Designing an antibody Fv against a SnoaL-like domain protein

A surface that mixes charged, polar and nonpolar groups sets a binder a chemical problem: covering it displaces water, and buried polar groups need new partners. The site considered here, on a SnoaL-like domain-containing protein from Alphaproteobacteria, spread such groups across helices, strands and loops. All structures and outcomes below were computed, not measured.

Target sequence: MASIRDRLNNLARDYAIAWSSGEPEAVAEFYAPDGQITINRGEPLQGRPAIAEMAKGFYAEFPDLEVRCDMMRWAGNHAIFVWTLEGHHSQTGNHVVTRGWEEWELTPDFKVQTSLGWFDADDYQRQIDGA

Starting Fv: VH: EVQLVQSGAEVKKPGASVKVSCKASGYIFTKHVIHWVRQAPGQGLEWIGGIIIKIGYPIYRRKFQGRVTMTADTSTSTVYMELSSLRSEDTAVYYCARGEPHGGFYWGQGTLVTVSS VL: DVQVTQSPSSLSASVGDRVTITCRSSQSLLNFLGKNKLSWYLHKPGKAPQLLIYEGSSRESGVPDRFSGSGSGTDFTLTISSLQPEDFATYYCMQLVGFPRTFGQGTKVEIK

This is the structural model for those sequences.
């Protein structure tokens, strides 16, 4: 019990650290080799190269990107990672603070097989625009 | 009203440096990014880099890395772009531009830098 | 670096003509939210560039509706439905899906 909880809490913390590192491949390594993420019901990003490109896109928008783990909950291999993303937008310089989550299905070796990411994209854009 | 006023035209020899200033007014200087774009004679537009003013964070196009420095002075609301080791192909009009949402720019008037022997 | 390539490099046209300009990217310009990070500019000598279209197809405020943008991903088109005298200029596409920001080579639209 303590080892599973410790593993999942460490996974969530380390994933947030990887996001904050500015290294796209560090983020992608948390996924299974054939893992995927879908953001706000968009097109699934399949495989580690596509996931690294997605992370690279976030760093292009926020060179000072920080991600924090706010909460981690699970039921077996199904988990929810609750996060805060923060940075200054590279086009406008506006400070963005947005909250969201990722819903995970985990492999037996604690890699992300699928992630469903969710956040308020309209509020995100309003903050970028300075509204 | 928003204004970006750049320093005047410069004539430089190869190997020298140039420092172009861009003074902002009419908005909150620290809440924006200032970008630099140039156009050589008969050529298209070329993005050089930008600086996130609030945190002093520059982003340079790799081609210019090692030769360009962008700085901001919040006390005078002025951004500077310094380009060193000048070559004749650096002859261009240099624009500062405030980043706008959706990829727009609010442009300064431009500064002609001529590099010739 | 993301490369964007315009076609044609130049064209000659008369007032009232329909003009189309294409921009092709070396990789998709859709960001992680499905927004096309592609802008179109008009540029006249001695003046700063003017934003016409953002996000592939959205017209900037104050831009006449004869200007329209279409396309997604890697292939984009700027259309001027009825060319006016003030539209003789050089047109640029620019991508901002990543750094560096890159412009197309430009398309010079000249009076016939």

Residues are numbered sequentially along each chain, and those not marked heavy-chain or light-chain belong to the target. Each variant was compared with the best design so far, called the parent sequence.

1. The light-chain arginine 101 to glutamine mutant was predicted to bind about as well as the parent sequence. Arginine had hydrogen-bonded to Gln91 in a target loop, whereas the shorter glutamine only grazed it. Heavy-chain Val33 and His35 gained hydrogen bonds to Gln91, perhaps offsetting this and other losses. The mutation was not kept.

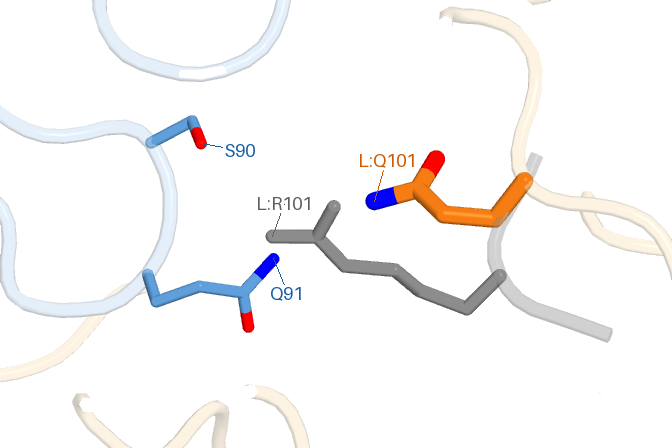
Light-chain arginine 101 (gray) to glutamine (orange), beside target Ser90 and Gln91 (blue). Dashes in these pictures mark polar contacts in a single prediction; a bond that most other predictions lack is treated as absent in the text.

2. The sequence containing heavy-chain glycine 99 to histidine and heavy-chain proline 101 to serine was predicted to bind far more loosely and was discarded. The glycine had lain at the edge of Gln91 and Thr92, and the proline against Thr92 and Asp129. No reliable model of the complex emerged. Added bulk or lost rigidity may have disturbed the third heavy-chain binding loop, but the two effects could not be separated.

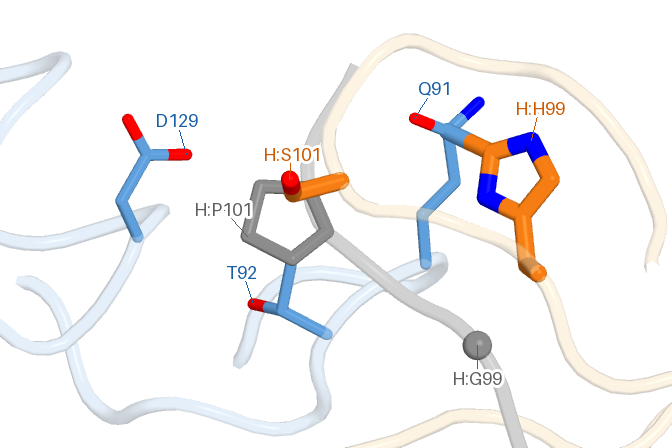
Heavy-chain glycine 99 to histidine and proline 101 to serine, with target Gln91, Thr92 and Asp129.

3. Together, heavy-chain isoleucine 52 to methionine and light-chain glycine 98 to alanine rendered the modelled binder stickier. Methionine, longer and more flexible than isoleucine, kept the contacts with Pro63 and His88 and also reached Ser90 and Gly93. The alanine brushed Ala60, as the glycine had, and also Lys56, while heavy-chain His35 and Gly103 gained hydrogen bonds to Gln91. Neither mutation could be credited alone, and both entered the parent sequence.

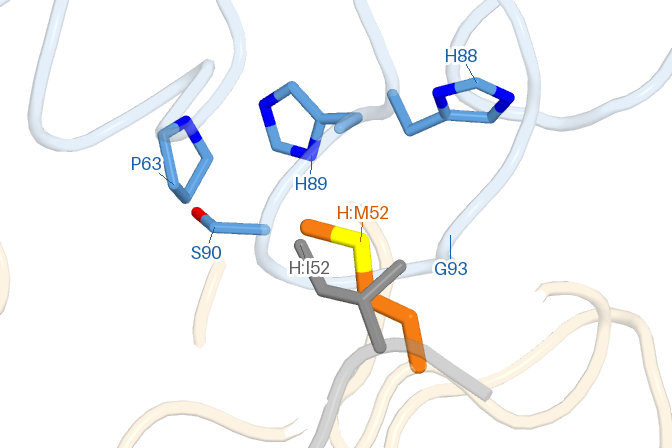
Heavy-chain isoleucine 52 to methionine, with target Pro63, His88, His89, Ser90 and Gly93.

4. The heavy-chain histidine 32 to arginine mutant was expected to bind far more avidly and became the parent sequence. Both residues made a backbone-to-backbone hydrogen bond with Thr92, but arginine also nestled against it. Heavy-chain Pro101 met Asp129 and light-chain Arg101 bonded to Gln91, although hydrogen bonds from heavy-chain Gly103 to Gln91 and light-chain Asn31 to Glu61 disappeared. A closer fit around the target loop plausibly contributed, since the new charge formed no salt bridge.

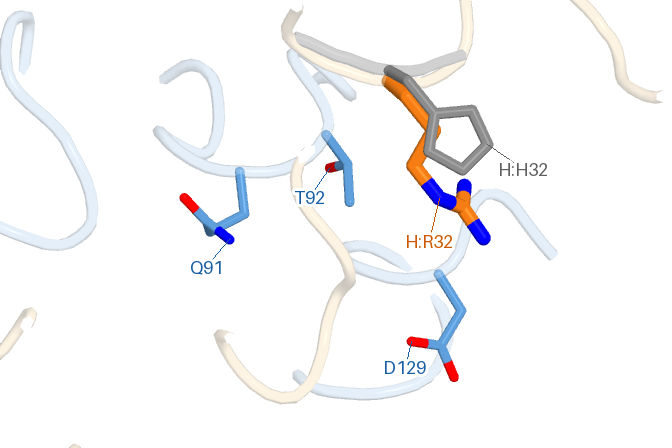
Heavy-chain histidine 32 to arginine, with target Gln91, Thr92 and Asp129.

5. The sequence containing light-chain asparagine 31 to proline bound far more loosely in the prediction and was set aside. Asparagine had only skimmed Glu61, and proline made no lasting contact. The neighbouring light-chain Phe32, however, left Gly57 and Glu61 for Ile39 and Met54, and heavy-chain Gly104 lost its bond to Gln91. Proline restricts the backbone and lacks an amide hydrogen, so it may have reshaped the loop carrying that phenylalanine.

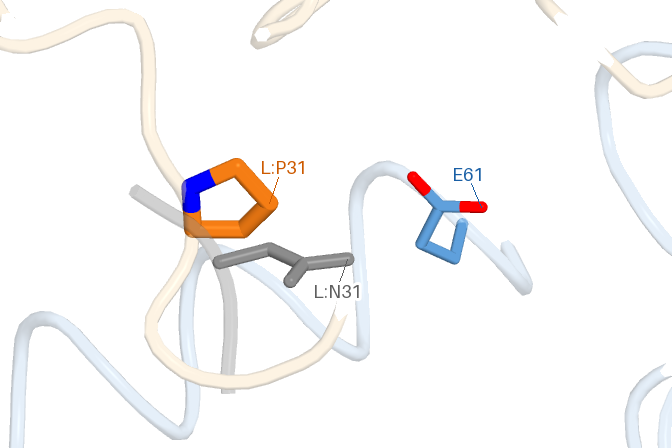
Light-chain asparagine 31 to proline, with target Glu61.

6. Mutating light-chain glutamine 27 to arginine left the modelled binder about as sticky as before. A hydrogen bond to Glu53 became a salt bridge with added packing. The cost of stripping water from both charges may have cancelled their attraction. The parent sequence was retained.

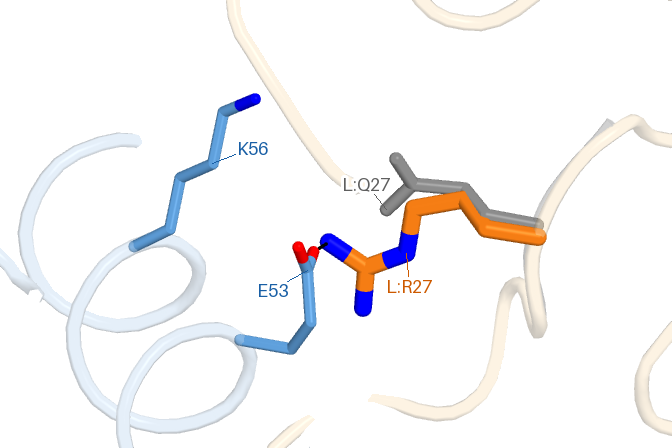
Light-chain glutamine 27 to arginine, with target Glu53 and Lys56.

7. The mutant combining heavy-chain arginine 32 to glycine with light-chain arginine 101 to lysine was expected to bind less avidly and was dropped. Glycine gave up both the packing and the backbone bond with Thr92, and the adjacent heavy-chain Val33 lost its backbone bond to Gln91. Lysine preserved the hydrogen bond to Gln91 but not the one to Ser90. Either mutation could have loosened the hold on this loop.

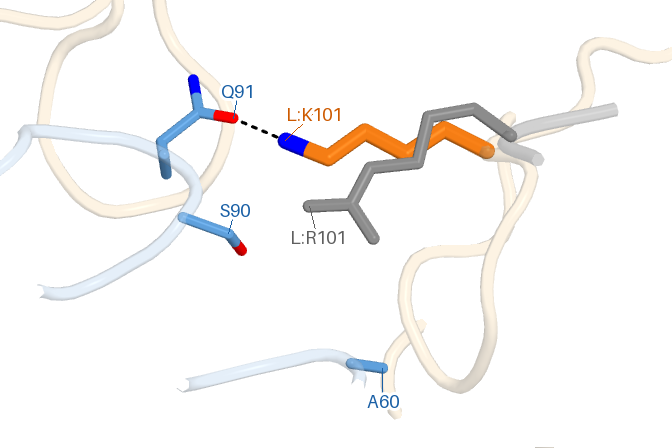
Light-chain arginine 101 to lysine, with target Ala60, Ser90 and Gln91.

8. The sequence containing heavy-chain methionine 52 to isoleucine and light-chain phenylalanine 99 to leucine was computed to bind far more loosely and was not kept. Isoleucine touched Pro63, His88 and Gly93, just as methionine had. Leucine retained the ring's contact with Ala60 but missed Pro63 and Ser90. Heavy-chain Lys31, Arg32 and Val33 also lost interactions, suggesting a wider shift that could not be assigned to either mutation.

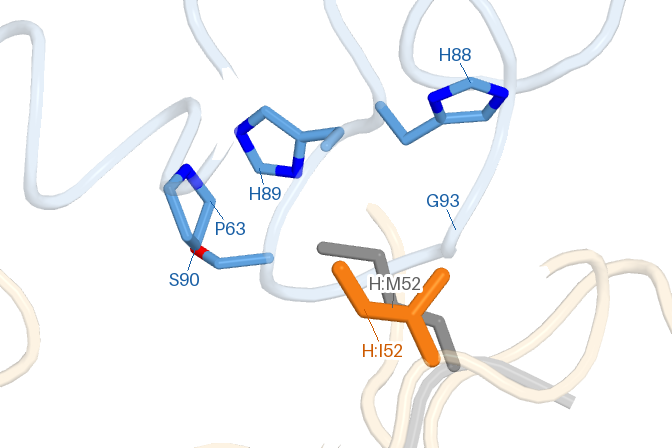
Heavy-chain methionine 52 to isoleucine, with target Pro63, His88, His89, Ser90 and Gly93.

9. Heavy-chain glycine 99 to alanine, paired with light-chain phenylalanine 32 to arginine, was predicted to render the binder far less sticky. The glycine had sat lightly against Gln91, while the phenylalanine had covered Gly57, Phe58, Glu61 and Tyr124. The variant could not be placed reliably on the target. A charge in a partly aromatic patch, or a methyl group where only glycine fitted, might have been responsible. Neither mutation was carried forward.

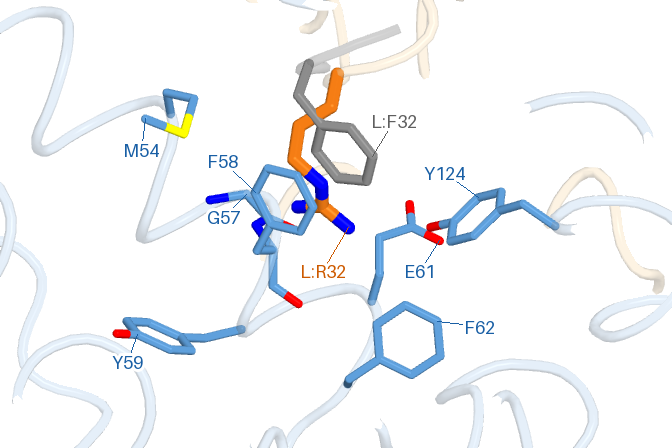
Light-chain phenylalanine 32 to arginine, overlaid on the parent's pose, with target residues including Gly57, Phe58, Glu61 and Tyr124.

10. The light-chain arginine 101 to tryptophan mutant was expected to bind more avidly and became the parent sequence. Arginine's hydrogen bonds to Ser90 and Gln91 gave way to packing against Ser90. Among other shifts, heavy-chain His35 switched its bond from Gln91 to the Ser90 backbone, and the backbone of heavy-chain Gly103 bonded to Gln91. Since glutamine had also been tolerated here, arginine's bonds seemed dispensable, and the broad indole probably filled the space better.

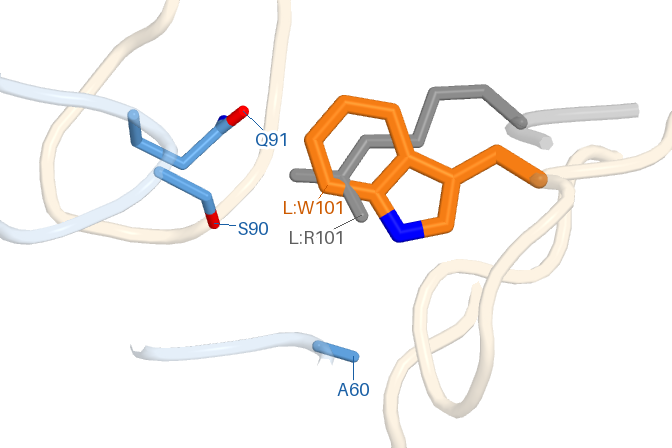
Light-chain arginine 101 to tryptophan, with target Ala60, Ser90 and Gln91.

11. The sequence containing light-chain phenylalanine 32 to tyrosine bound with essentially unchanged predicted tightness and was not adopted. The ring still covered Gly57, Phe58, Glu61 and Tyr124, and the residue gained a hydrogen bond to Tyr124 while losing contact with Phe119. The aromatic packing common to both residues apparently mattered more than the hydroxyl.

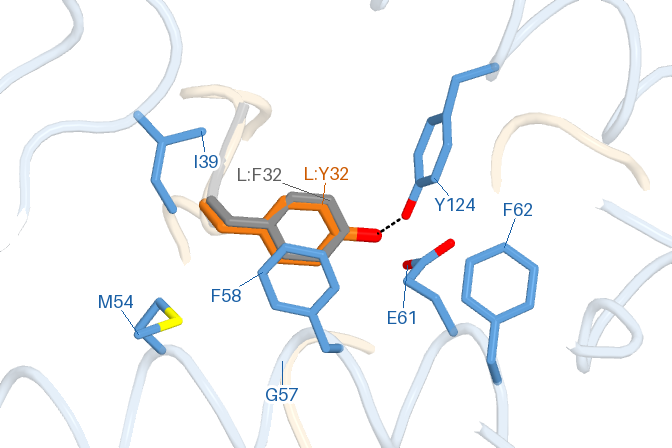
Light-chain phenylalanine 32 to tyrosine, with target residues including Gly57, Phe58, Glu61 and Tyr124.

12. Heavy-chain methionine 52 to tyrosine and light-chain valine 97 to glutamine together made the modelled binder neither appreciably more nor less sticky. Tyrosine left Pro63 but stayed against His88, bonded to its backbone, and reached His89, Ser90 and Gly93. Glutamine, like valine, only skirted the helix around Gly57. Losses elsewhere, including the bond from heavy-chain Gly103 to Gln91, may have balanced the gains. The parent sequence stood.

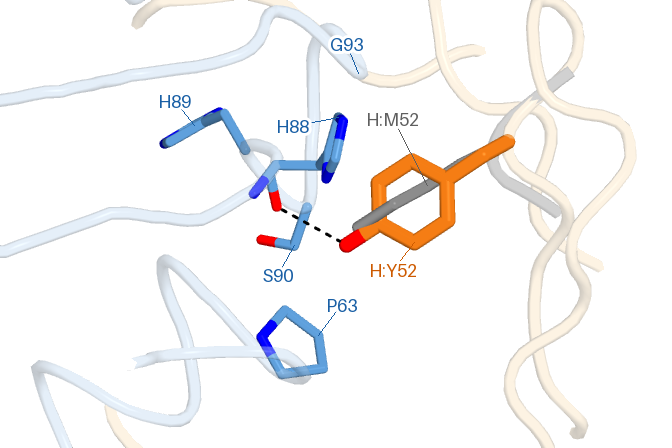
Heavy-chain methionine 52 to tyrosine, with target Pro63, His88, His89, Ser90 and Gly93.

13. The light-chain phenylalanine 99 to leucine mutant was expected to bind much as the parent sequence did and was not kept. Leucine held on to Ala60 but lost Tyr59 and Pro63, so those contacts appeared expendable. This cast suspicion on heavy-chain Ile52 in variant 8, although the arrival of light-chain Trp101 in between made the comparison inexact.

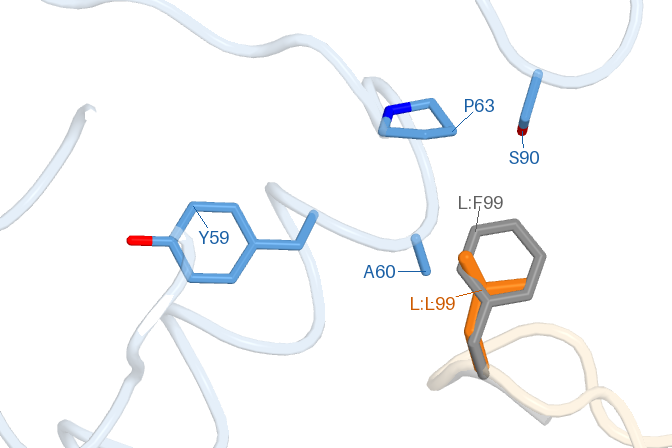
Light-chain phenylalanine 99 to leucine, with target Tyr59, Ala60, Pro63 and Ser90.

14. The sequence containing light-chain phenylalanine 99 to proline was predicted to bind more loosely and was rejected. Proline, like leucine, kept only Ala60, so direct contacts did not explain the difference. Its constrained backbone may have shifted the interface: heavy-chain His35 moved from Ser90 back to Gln91, and heavy-chain Glu100 lost its backbone bond to Gln91.

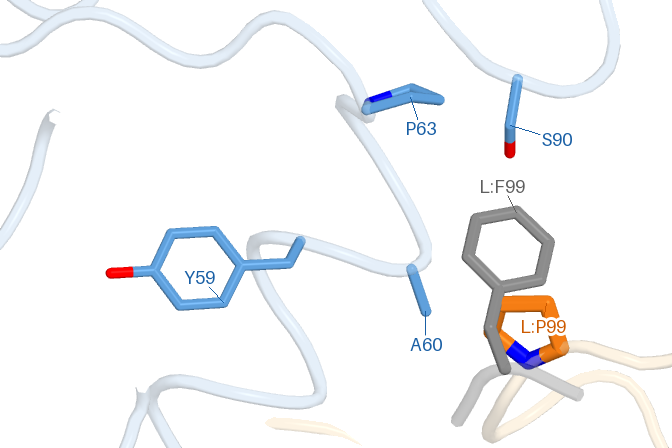
Light-chain phenylalanine 99 to proline, with target Tyr59, Ala60, Pro63 and Ser90.

The best design was variant 10, predicted to bind far more tightly than the starting Fv, with a confidently modelled interface. It carried heavy-chain Arg32 and Met52 and light-chain Ala98 and Trp101.

Final Fv: VH: EVQLVQSGAEVKKPGASVKVSCKASGYIFTKRVIHWVRQAPGQGLEWIGGIMIKIGYPIYRRKFQGRVTMTADTSTSTVYMELSSLRSEDTAVYYCARGEPHGGFYWGQGTLVTVSS VL: DVQVTQSPSSLSASVGDRVTITCRSSQSLLNFLGKNKLSWYLHKPGKAPQLLIYEGSSRESGVPDRFSGSGSGTDFTLTISSLQPEDFATYYCMQLVAFPWTFGQGTKVEIK

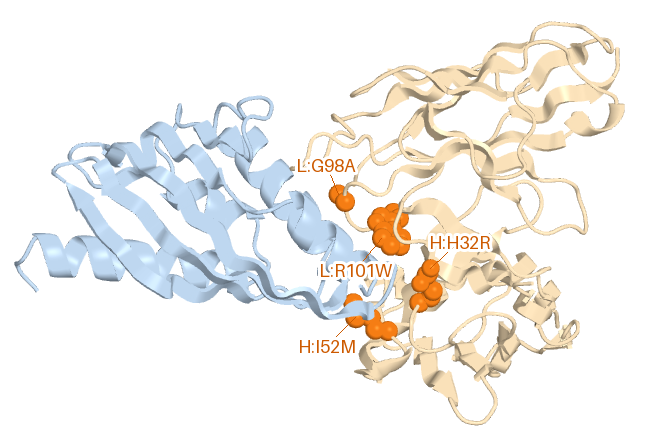
The final complex, with the target pale blue, the binder pale orange and side chains that differ from the start as orange spheres.

Overall, the predictions favored a close fit around the target loop from Ser90 to Thr92. Backbone groups of heavy-chain Arg32, Val33, Glu100, Gly103 and Gly104 supplied hydrogen bonds, joined by heavy-chain His35, while the large side chains of heavy-chain Arg32 and light-chain Trp101 supplied packing. Beside Pro63 and His88, the favored designs had methionine at heavy-chain 52, with tyrosine tolerated in a double mutant. The patch around Phe58 and Tyr124 suited an aromatic ring at light-chain 32, flanked by the nonpolar light-chain Leu33, and Ala60 accepted either phenylalanine or leucine at light-chain 99.

The predictions disfavored proline at light-chain 31 and 99. On the weaker evidence of paired mutations, they also argued against enlarging heavy-chain Gly99, placing glycine at heavy-chain 32 or putting arginine at light-chain 32. An added salt bridge to Glu53 or hydrogen bond to Tyr124 brought no clear predicted gain.